# Side-chain changes in a minibinder against YjaB

The target is the putative N-acetyltransferase YjaB from Rhodobacterales.

Target sequence: MTFAALASAPSPARLWHLPHLAVILWRFTRETPWLPQVRTRREDLRTFFRVIRWGWVRVLKDGDGVVGFIVRDGRRIHALYVHPDQRGKGIGRALLAEAKAEVEALDLWVLEANTKAQAFYGANGFIECGRSPGYGNDENLPDILMVWTSEEGAAE

Starting binder sequence: MSETVERLIRNFIKQDALLLDELREIFEFVMKEEFREDLAEELRDYLGDEYSDEEIDEMVRQFLKQFKRMYIRIKEGETPEEFLEDFDEEDF

Here is the predicted structure of the unmutated complex.
């Protein structure tokens, strides 16, 4: 089965997706040496439980498998992860495309050390709009505010 | 009904992240009564046109039972594939 034949539009995450989301995040954190471990596994699970229940999570699936997800509250993207074995297949772009269709602007904070995420958002029309030394984020690492604005939103 | 539970288990197992410490944390979270109650509510919202409340409560019970069996067997050294080969023969 080809990727195009199985890939569908993102859909709401449900509680039965929670273990899959946790595994994707934990694969990322295990494989990311510059990222300090500042939250426990239990804290991650509790957070996923809450944001799924709040309706902030959209998943992209390939058959029964979750290949990526986005956590977004209106204009603010809190997280976007692609399953590590599914990178380079346009999954992150597809999750962003749905978000862009719903709002006139999106914003997020990305760690300075996460240069791959910065490149991804830049390629998808996000622009750096500010920096912080990170004293208010959980990691206490410098981060960058990145903003996307639709053509209609930019005229305002 | 047992096919729905099997699909949920299979989907989870396909993830390449079955570290025992991570599986234990997921198991302990999933077994909380709060999660069970909210999972049932979400399944009623999603499947309530096809299944009664009683059938959905049974799906949740079977899911939790099979998830517990899976956790124990994998902790003791079985592969997920070995567990799934026995799944269709499970009664409850």
């Amino acid at each position: 089965m080809t990727f195009a034949a199985l890939a569908s539009a993102p859909s709401p995450a449900r509680l039965w997706h929670l273990p899959h989301l946790a595994v994707i995040l934990w694969r990322f954190t295990r494989e990311t040496p510059w990222l300090p471990q500042v939250r426990t596994r239990r804290e991650d699970l509790r957070t996923f439980f809450r944001v799924i229940r709040w309706g902030w999570v959209r998943v992209l699936k390939d058959g029964d498998g979750v290949v990526g997800f986005i956590v977004r509250d209106g204009r603010r993207i809190h997280a976007l992860y692609v399953h590590p074995d599914q990178r380079g297949k346009g999954i992150g772009r597809a999750l962003l495309a749905e978000a862009k269709a719903e709002v006139e602007a999106l914003d997020l904070w990305v760690l300075e050390a996460n240069t791959k995420a910065q490149a991804f958002y830049g390629a998808n029309g996000f622009i750096e709009c500010g920096r912080s030394p990170g004293y208010g984020n959980d990691e206490n690492l410098p981060d960058i505010l990145m903003v996307w604005t639709s053509e209609e939103g930019a005229a305002e | 009904m047992s096919e729905t539970v099997e699909r949920l288990i299979r989907n989870f197992i396909k993830q390449d992240a079955l570290l025992l410490d991570e599986l234990r944390e997921i198991f302990e979270f999933v077994m909380k009564e709060e999660f069970r109650e909210d999972l049932a509510e979400e399944l009623r919202d999603y499947l309530g046109d096809e299944y009664s409340d009683e059938e959905i409560d049974e799906m949740v019970r079977q899911f939790l039972k099979q998830f517990k069996r899976m956790y124990i067997r994998i902790k003791e050294g079985e592969t997920p594939e070995e567990f799934l080969e026995d799944f269709d023969e499970e009664d409850f």

Nothing here is measured at the bench: every structure and every effect on binding is a computed prediction.

1. The first mutant combines E22I and L43W. Binder E22, in a loop, forms salt bridges with target R30 and R41 and lies against target W26, while binder L43, in helix 3, touches target W16. The modelled interaction gets weaker than in the starting design. I22 still meets W26 and R41, and W43 still meets W16, but both salt bridges from position 22 are gone, although binder D21 picks one up with R30. The lost charge is a plausible cause, though tryptophan may also be too bulky at position 43.

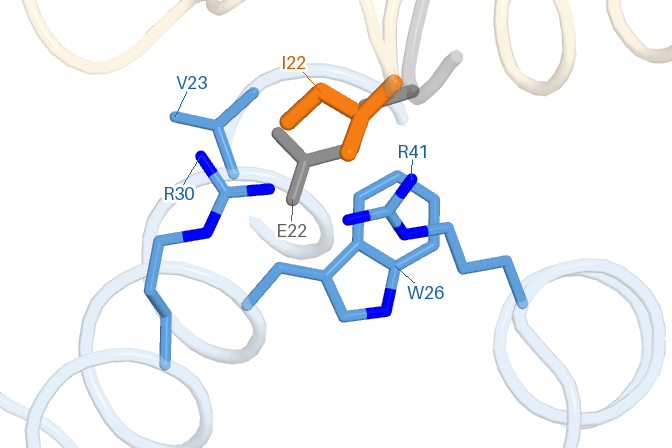
E22I beside target V23, W26, R30 and R41, with the old side chain in gray, the new one in orange and target residues in blue. In every panel, a dashed line is a polar contact in that particular model; the discussion ignores those that don't recur across predictions.

2. L39E and E42K both alter helix 3. Binder L39 rests on target W16, and binder E42 pairs with target R14 and hydrogen-bonds to the backbone of target L15. This mutant is a far poorer predicted binder than the start. It cannot be placed reliably on the target, so its contacts are unknown. A carboxylate against the W16 ring and a positive charge beside R14 could each be costly.

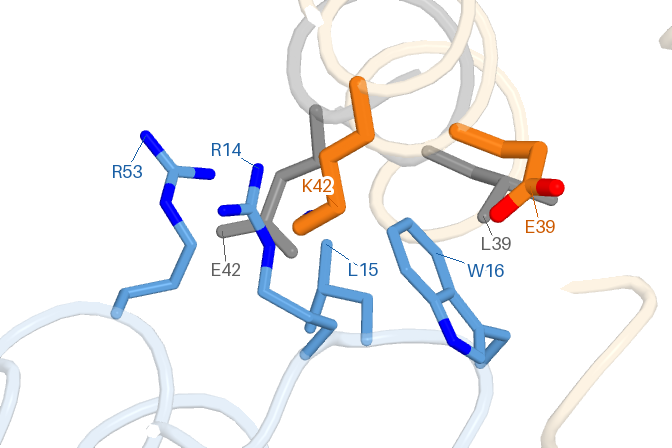
E42K and L39E, superimposed on the earlier design's pose, with target R14, L15, W16 and R53.

3. N11Q lengthens an amide side chain in helix 1. Binder N11 touches target H20 and D64 and hydrogen-bonds to the target backbone at D64 and G65. Predicted binding is essentially unchanged, and the starting design is retained. Q11 keeps only the contact with D64, which suggests that the hydrogen bonds at this position contribute little.

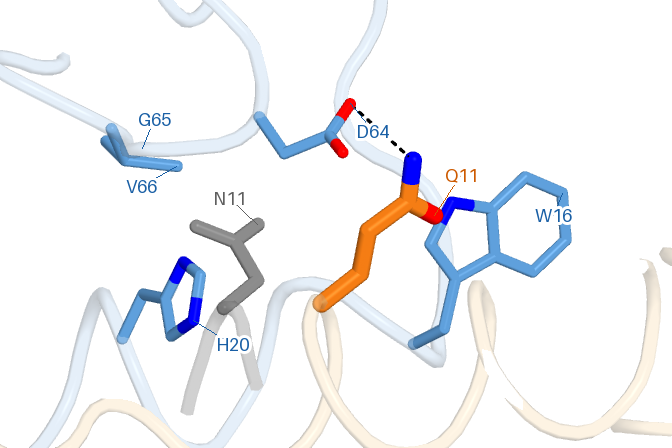
N11Q with target W16, H20, D64, G65 and V66.

4. E25L and D38L replace two acids with leucine. Binder E25, in helix 2, lies against target R41 and R42, forming a salt bridge with the latter. Binder D38, in helix 3, touches target F49 and pairs with target R53. Together the mutations are predicted to weaken binding. The leucines keep the same neighbors without the salt bridges, and binder N11 loses several contacts. The cost may come from the missing charge at position 25 or from a poor fit of leucine at either site.

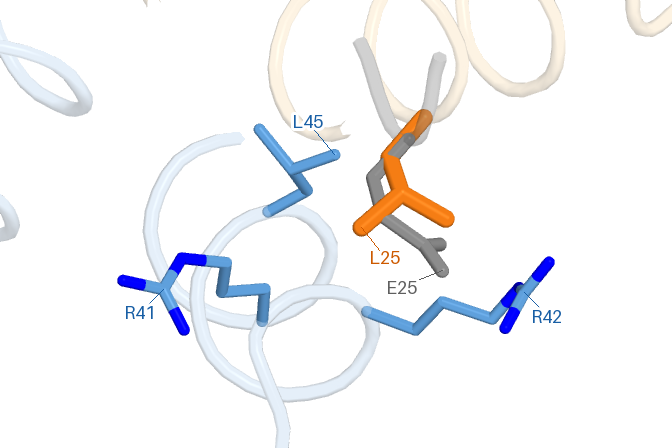
E25L with target R41, R42 and L45.

5. The next mutant carries R7E in helix 1 and I26Y in helix 2. Binder R7 makes a salt bridge with target D64, and binder I26 sits against target P19 and W26. The modelled interaction becomes much weaker. E7 finds no lasting partner, while Y26 touches target L18 and P19 but not W26, and binder F29 loses its contact with L18. Repulsion from D64 and crowding by the tyrosine ring are both reasonable explanations, and this mutant does not separate them.

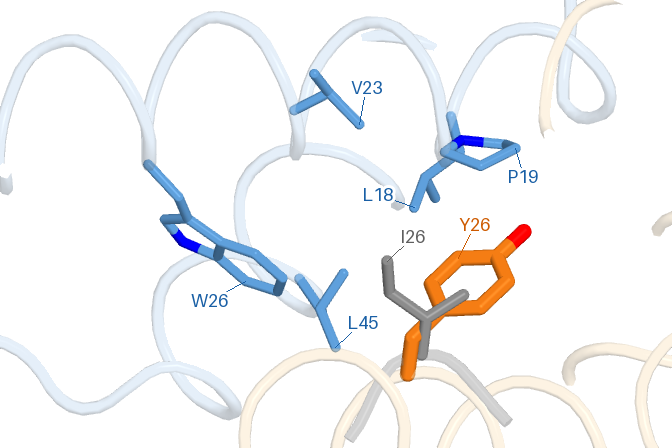
I26Y with target L18, P19, V23, W26 and L45.

6. L43D puts aspartate in place of the helix 3 leucine that touches target W16. A large loss of binding strength is predicted, and no dependable arrangement of the complex emerges. With only one mutation present, the effect belongs to position 43. A short, charged side chain probably covers the indole ring poorly and is costly to shield from water.

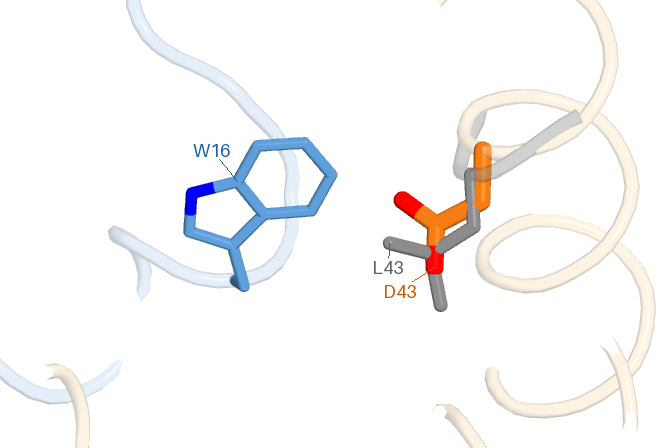
L43D with target W16.

7. F35M and L39K change neighboring turns of helix 3, where binder F35 contacts target L15 and F49 and binder L39 contacts target W16. The result is a much poorer predicted binder than the start, again with an uncertain position on the target. Both mutants with a charge at position 39 fare badly, which fits a need for a nonpolar residue there. Each carries another mutation, however, and here the loss of the F35 ring may also matter.

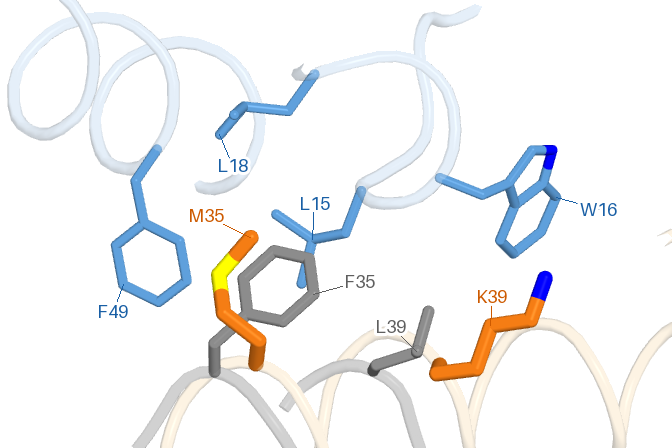
F35M and L39K, superimposed on the earlier design's pose, with target L15, W16, L18 and F49.

8. L43F exchanges the binder leucine beside target W16 for phenylalanine. The mutation is predicted to strengthen binding, and this mutant becomes the best design so far. F43 keeps the W16 contact. Elsewhere, binder L39 gains a contact with target L15 and binder F12 with target V23, while binder N11 trades its packing against target H20 for G65. A flat, nonpolar ring probably covers the tryptophan better than leucine does. The earlier L43W came with E22I, so it is not a clean test of a larger ring.

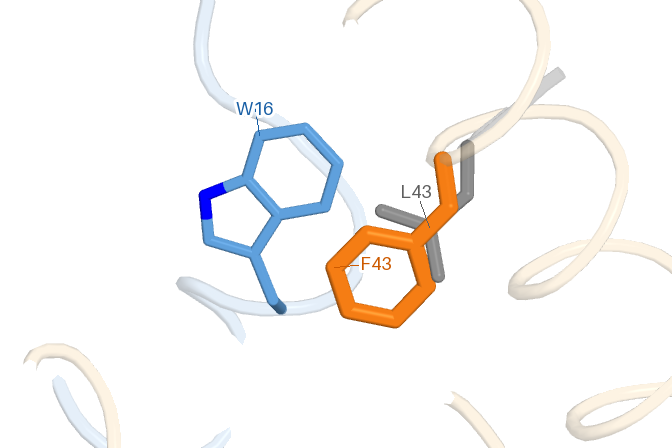
L43F with target W16.

9. With F43 in place, E42D shortens the binder acid that touches target R14, L15 and W16. The modelled interaction stays about as strong, and E42 is kept. D42 no longer lies against L15 but preserves the salt bridge to R14 and the hydrogen bond to the L15 backbone. The carboxylate therefore seems to matter more than the length of the chain carrying it.

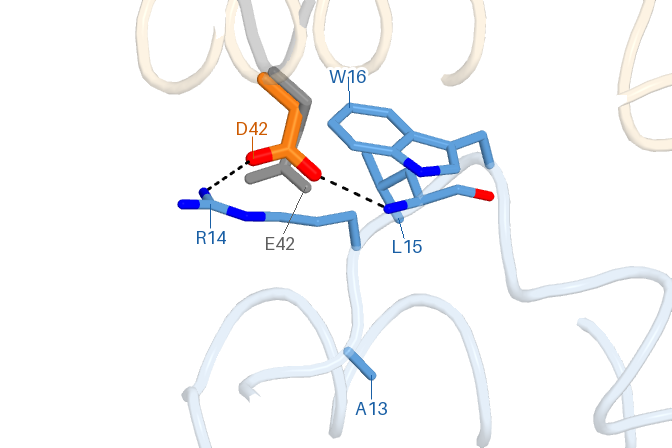
E42D with target A13, R14, L15 and W16.

10. A17V enlarges a helix 1 residue that only grazes target R30, and E42G removes the side chain that pairs with target R14 and bonds to the backbone of target L15. Compared with the best design so far, this is a poorer predicted binder. V17 remains marginal to the interface, and G42 merely brushes target W16. Losing the carboxylate is the likelier cause, although glycine and valine both also tend to destabilize helices.

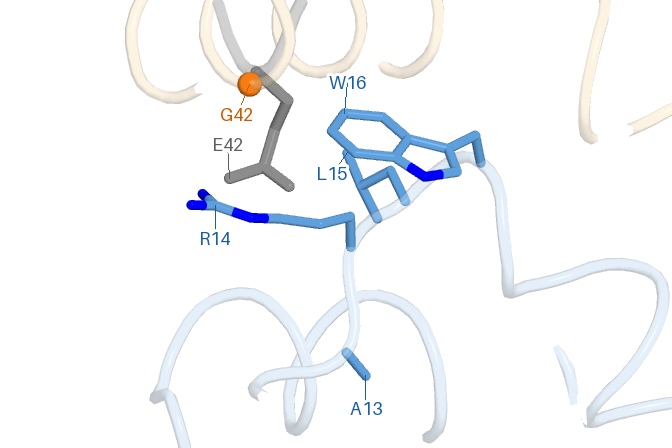
E42G with target A13, R14, L15 and W16.

11. L39F places an aromatic ring in helix 3, where binder L39 now touches target L15 and W16. The modelled interaction gets weaker. F39 retains L15 but loses W16, and binder F12 loses contact with target H20 and V23. New salt bridges from binder E41 and E42 to target R53 do not make up the difference. Position 39 appears to need the shape of leucine as well as its nonpolar character.

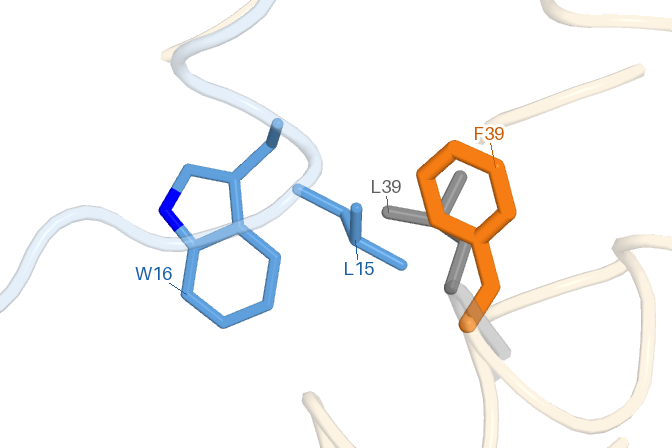
L39F with target L15 and W16.

12. N11D introduces a charge in helix 1, where binder N11 touches target D64 and G65 and hydrogen-bonds to the D64 backbone. The predicted effect on binding is negligible, so N11 stays. D11 touches only G65, and binder L18 gains a contact with target V23. As with N11Q, giving up hydrogen bonding costs little, perhaps because water can satisfy these groups equally well.

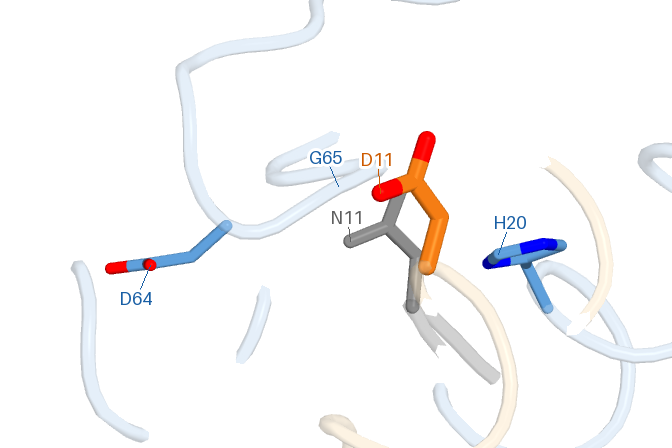
N11D with target H20, D64 and G65.

13. L19A trims a binder loop residue that leans on target R30. This is predicted to weaken binding. A19 scarcely reaches R30, and a new salt bridge between binder E34 and target R53 does not compensate. Arginine has a nonpolar stem beneath its charged tip, and leucine probably offers it packing that alanine is too short to provide.

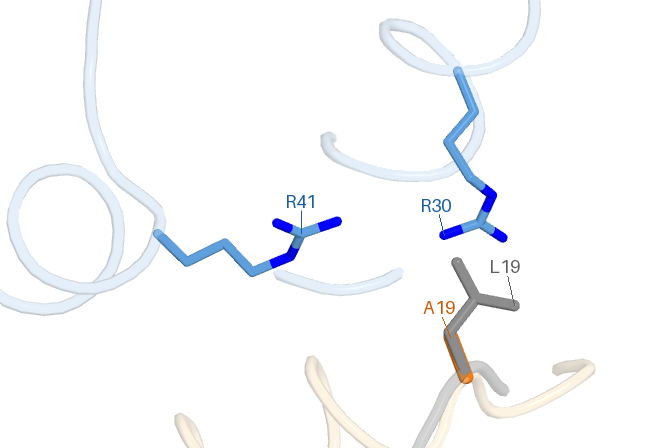
L19A with target R30 and R41.

14. D16S and D38A replace two aspartates with small, neutral residues. In the best design so far, D16 in helix 1 makes only glancing contact with target V23 and R27, while D38 touches target F49 and forms a salt bridge with target R53. The modelled interaction gets much stronger, and both mutations are carried forward alongside L43F. A38 fits against F49 and R53, whereas S16 only skims target P19. Helix 1 also exchanges some contacts: binder N11 gains a hydrogen bond to target D64, binder Q15 reaches P19, and binder F12 leaves target H20 and V23 for W16. Alanine may suit the F49 ring better than a carboxylate without the bulk of leucine, or serine may let helix 1 settle differently. Neither mutation can be credited alone.

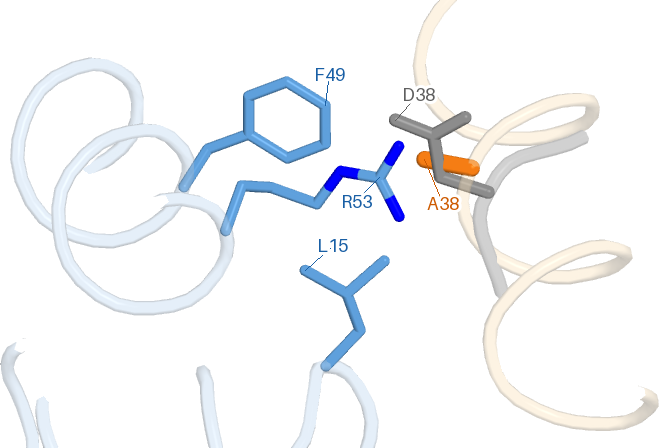
D38A with target L15, F49 and R53.

15. L8Y in helix 1 is combined with D45Q in helix 3. Binder L8 lies against target W16, and binder D45 forms a salt bridge with target R14. This mutant is a far poorer predicted binder than the best design so far. Y8 touches target W16 and H20 and hydrogen-bonds to the W16 backbone, but Q45 has no stable partner. The binder shifts on the target, losing the helix 1 contacts gained in the previous mutant. The larger tyrosine may push it aside, the missing salt bridge may loosen helix 3, or both.

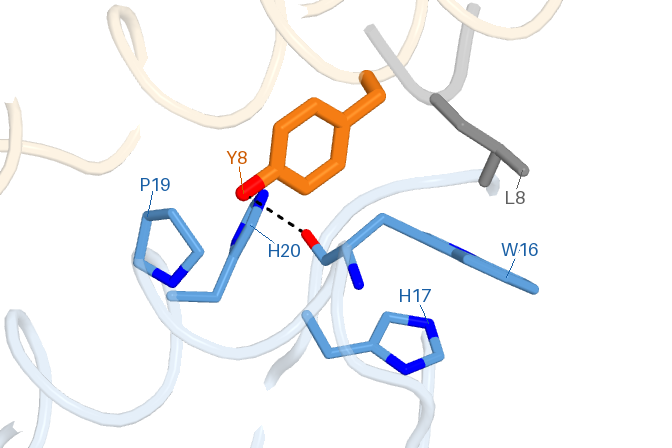
L8Y, with the old binder superimposed on the new pose, beside target W16, H17, P19 and H20.

The best design overall is mutant 14, which carries D16S, D38A and L43F and is a far better predicted binder than the start.

Final binder sequence: MSETVERLIRNFIKQSALLLDELREIFEFVMKEEFREALAEEFRDYLGDEYSDEEIDEMVRQFLKQFKRMYIRIKEGETPEEFLEDFDEEDF

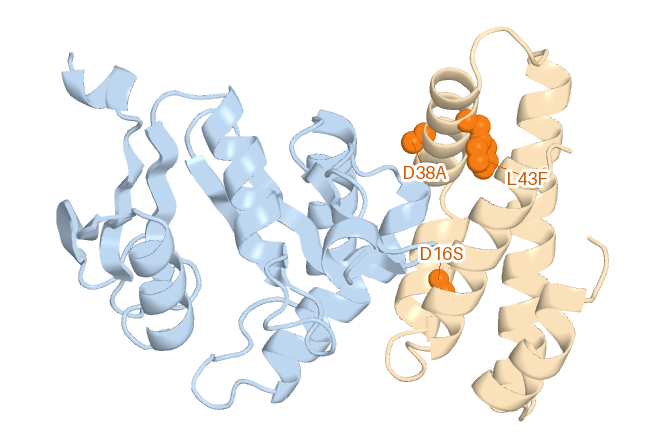
The whole final complex, with the target in pale blue, the binder in pale orange and side chains that differ from the start as orange spheres.

The predictions favor a binder that surrounds target W16 with nonpolar and aromatic side chains, supplied here by L8, F12, F43 and Y46. Phenylalanine does best among the residues tried at position 43, whereas leucine does best at nearby position 39. A second nonpolar patch, around target L15, L45 and F49, is covered by binder I26, F29, F35 and A38. Small, neutral residues at binder positions 16 and 38 are favored as a pair, and loop position 19 prefers leucine to alanine.

Around these patches, the predictions favor acids facing the target's arginines: binder E22 toward R30 and R41, and binder E42 and D45 toward R14. Either acid serves at position 42, although the evidence for keeping these charges comes from double mutants. Binder position 11 accepts asparagine, glutamine or aspartate. The changes to avoid are a charge at position 43 and probably at 39, and phenylalanine at 39. Less certainly, the predictions also disfavor charge reversal at positions 7 and 42 and tyrosine at positions 8 and 26.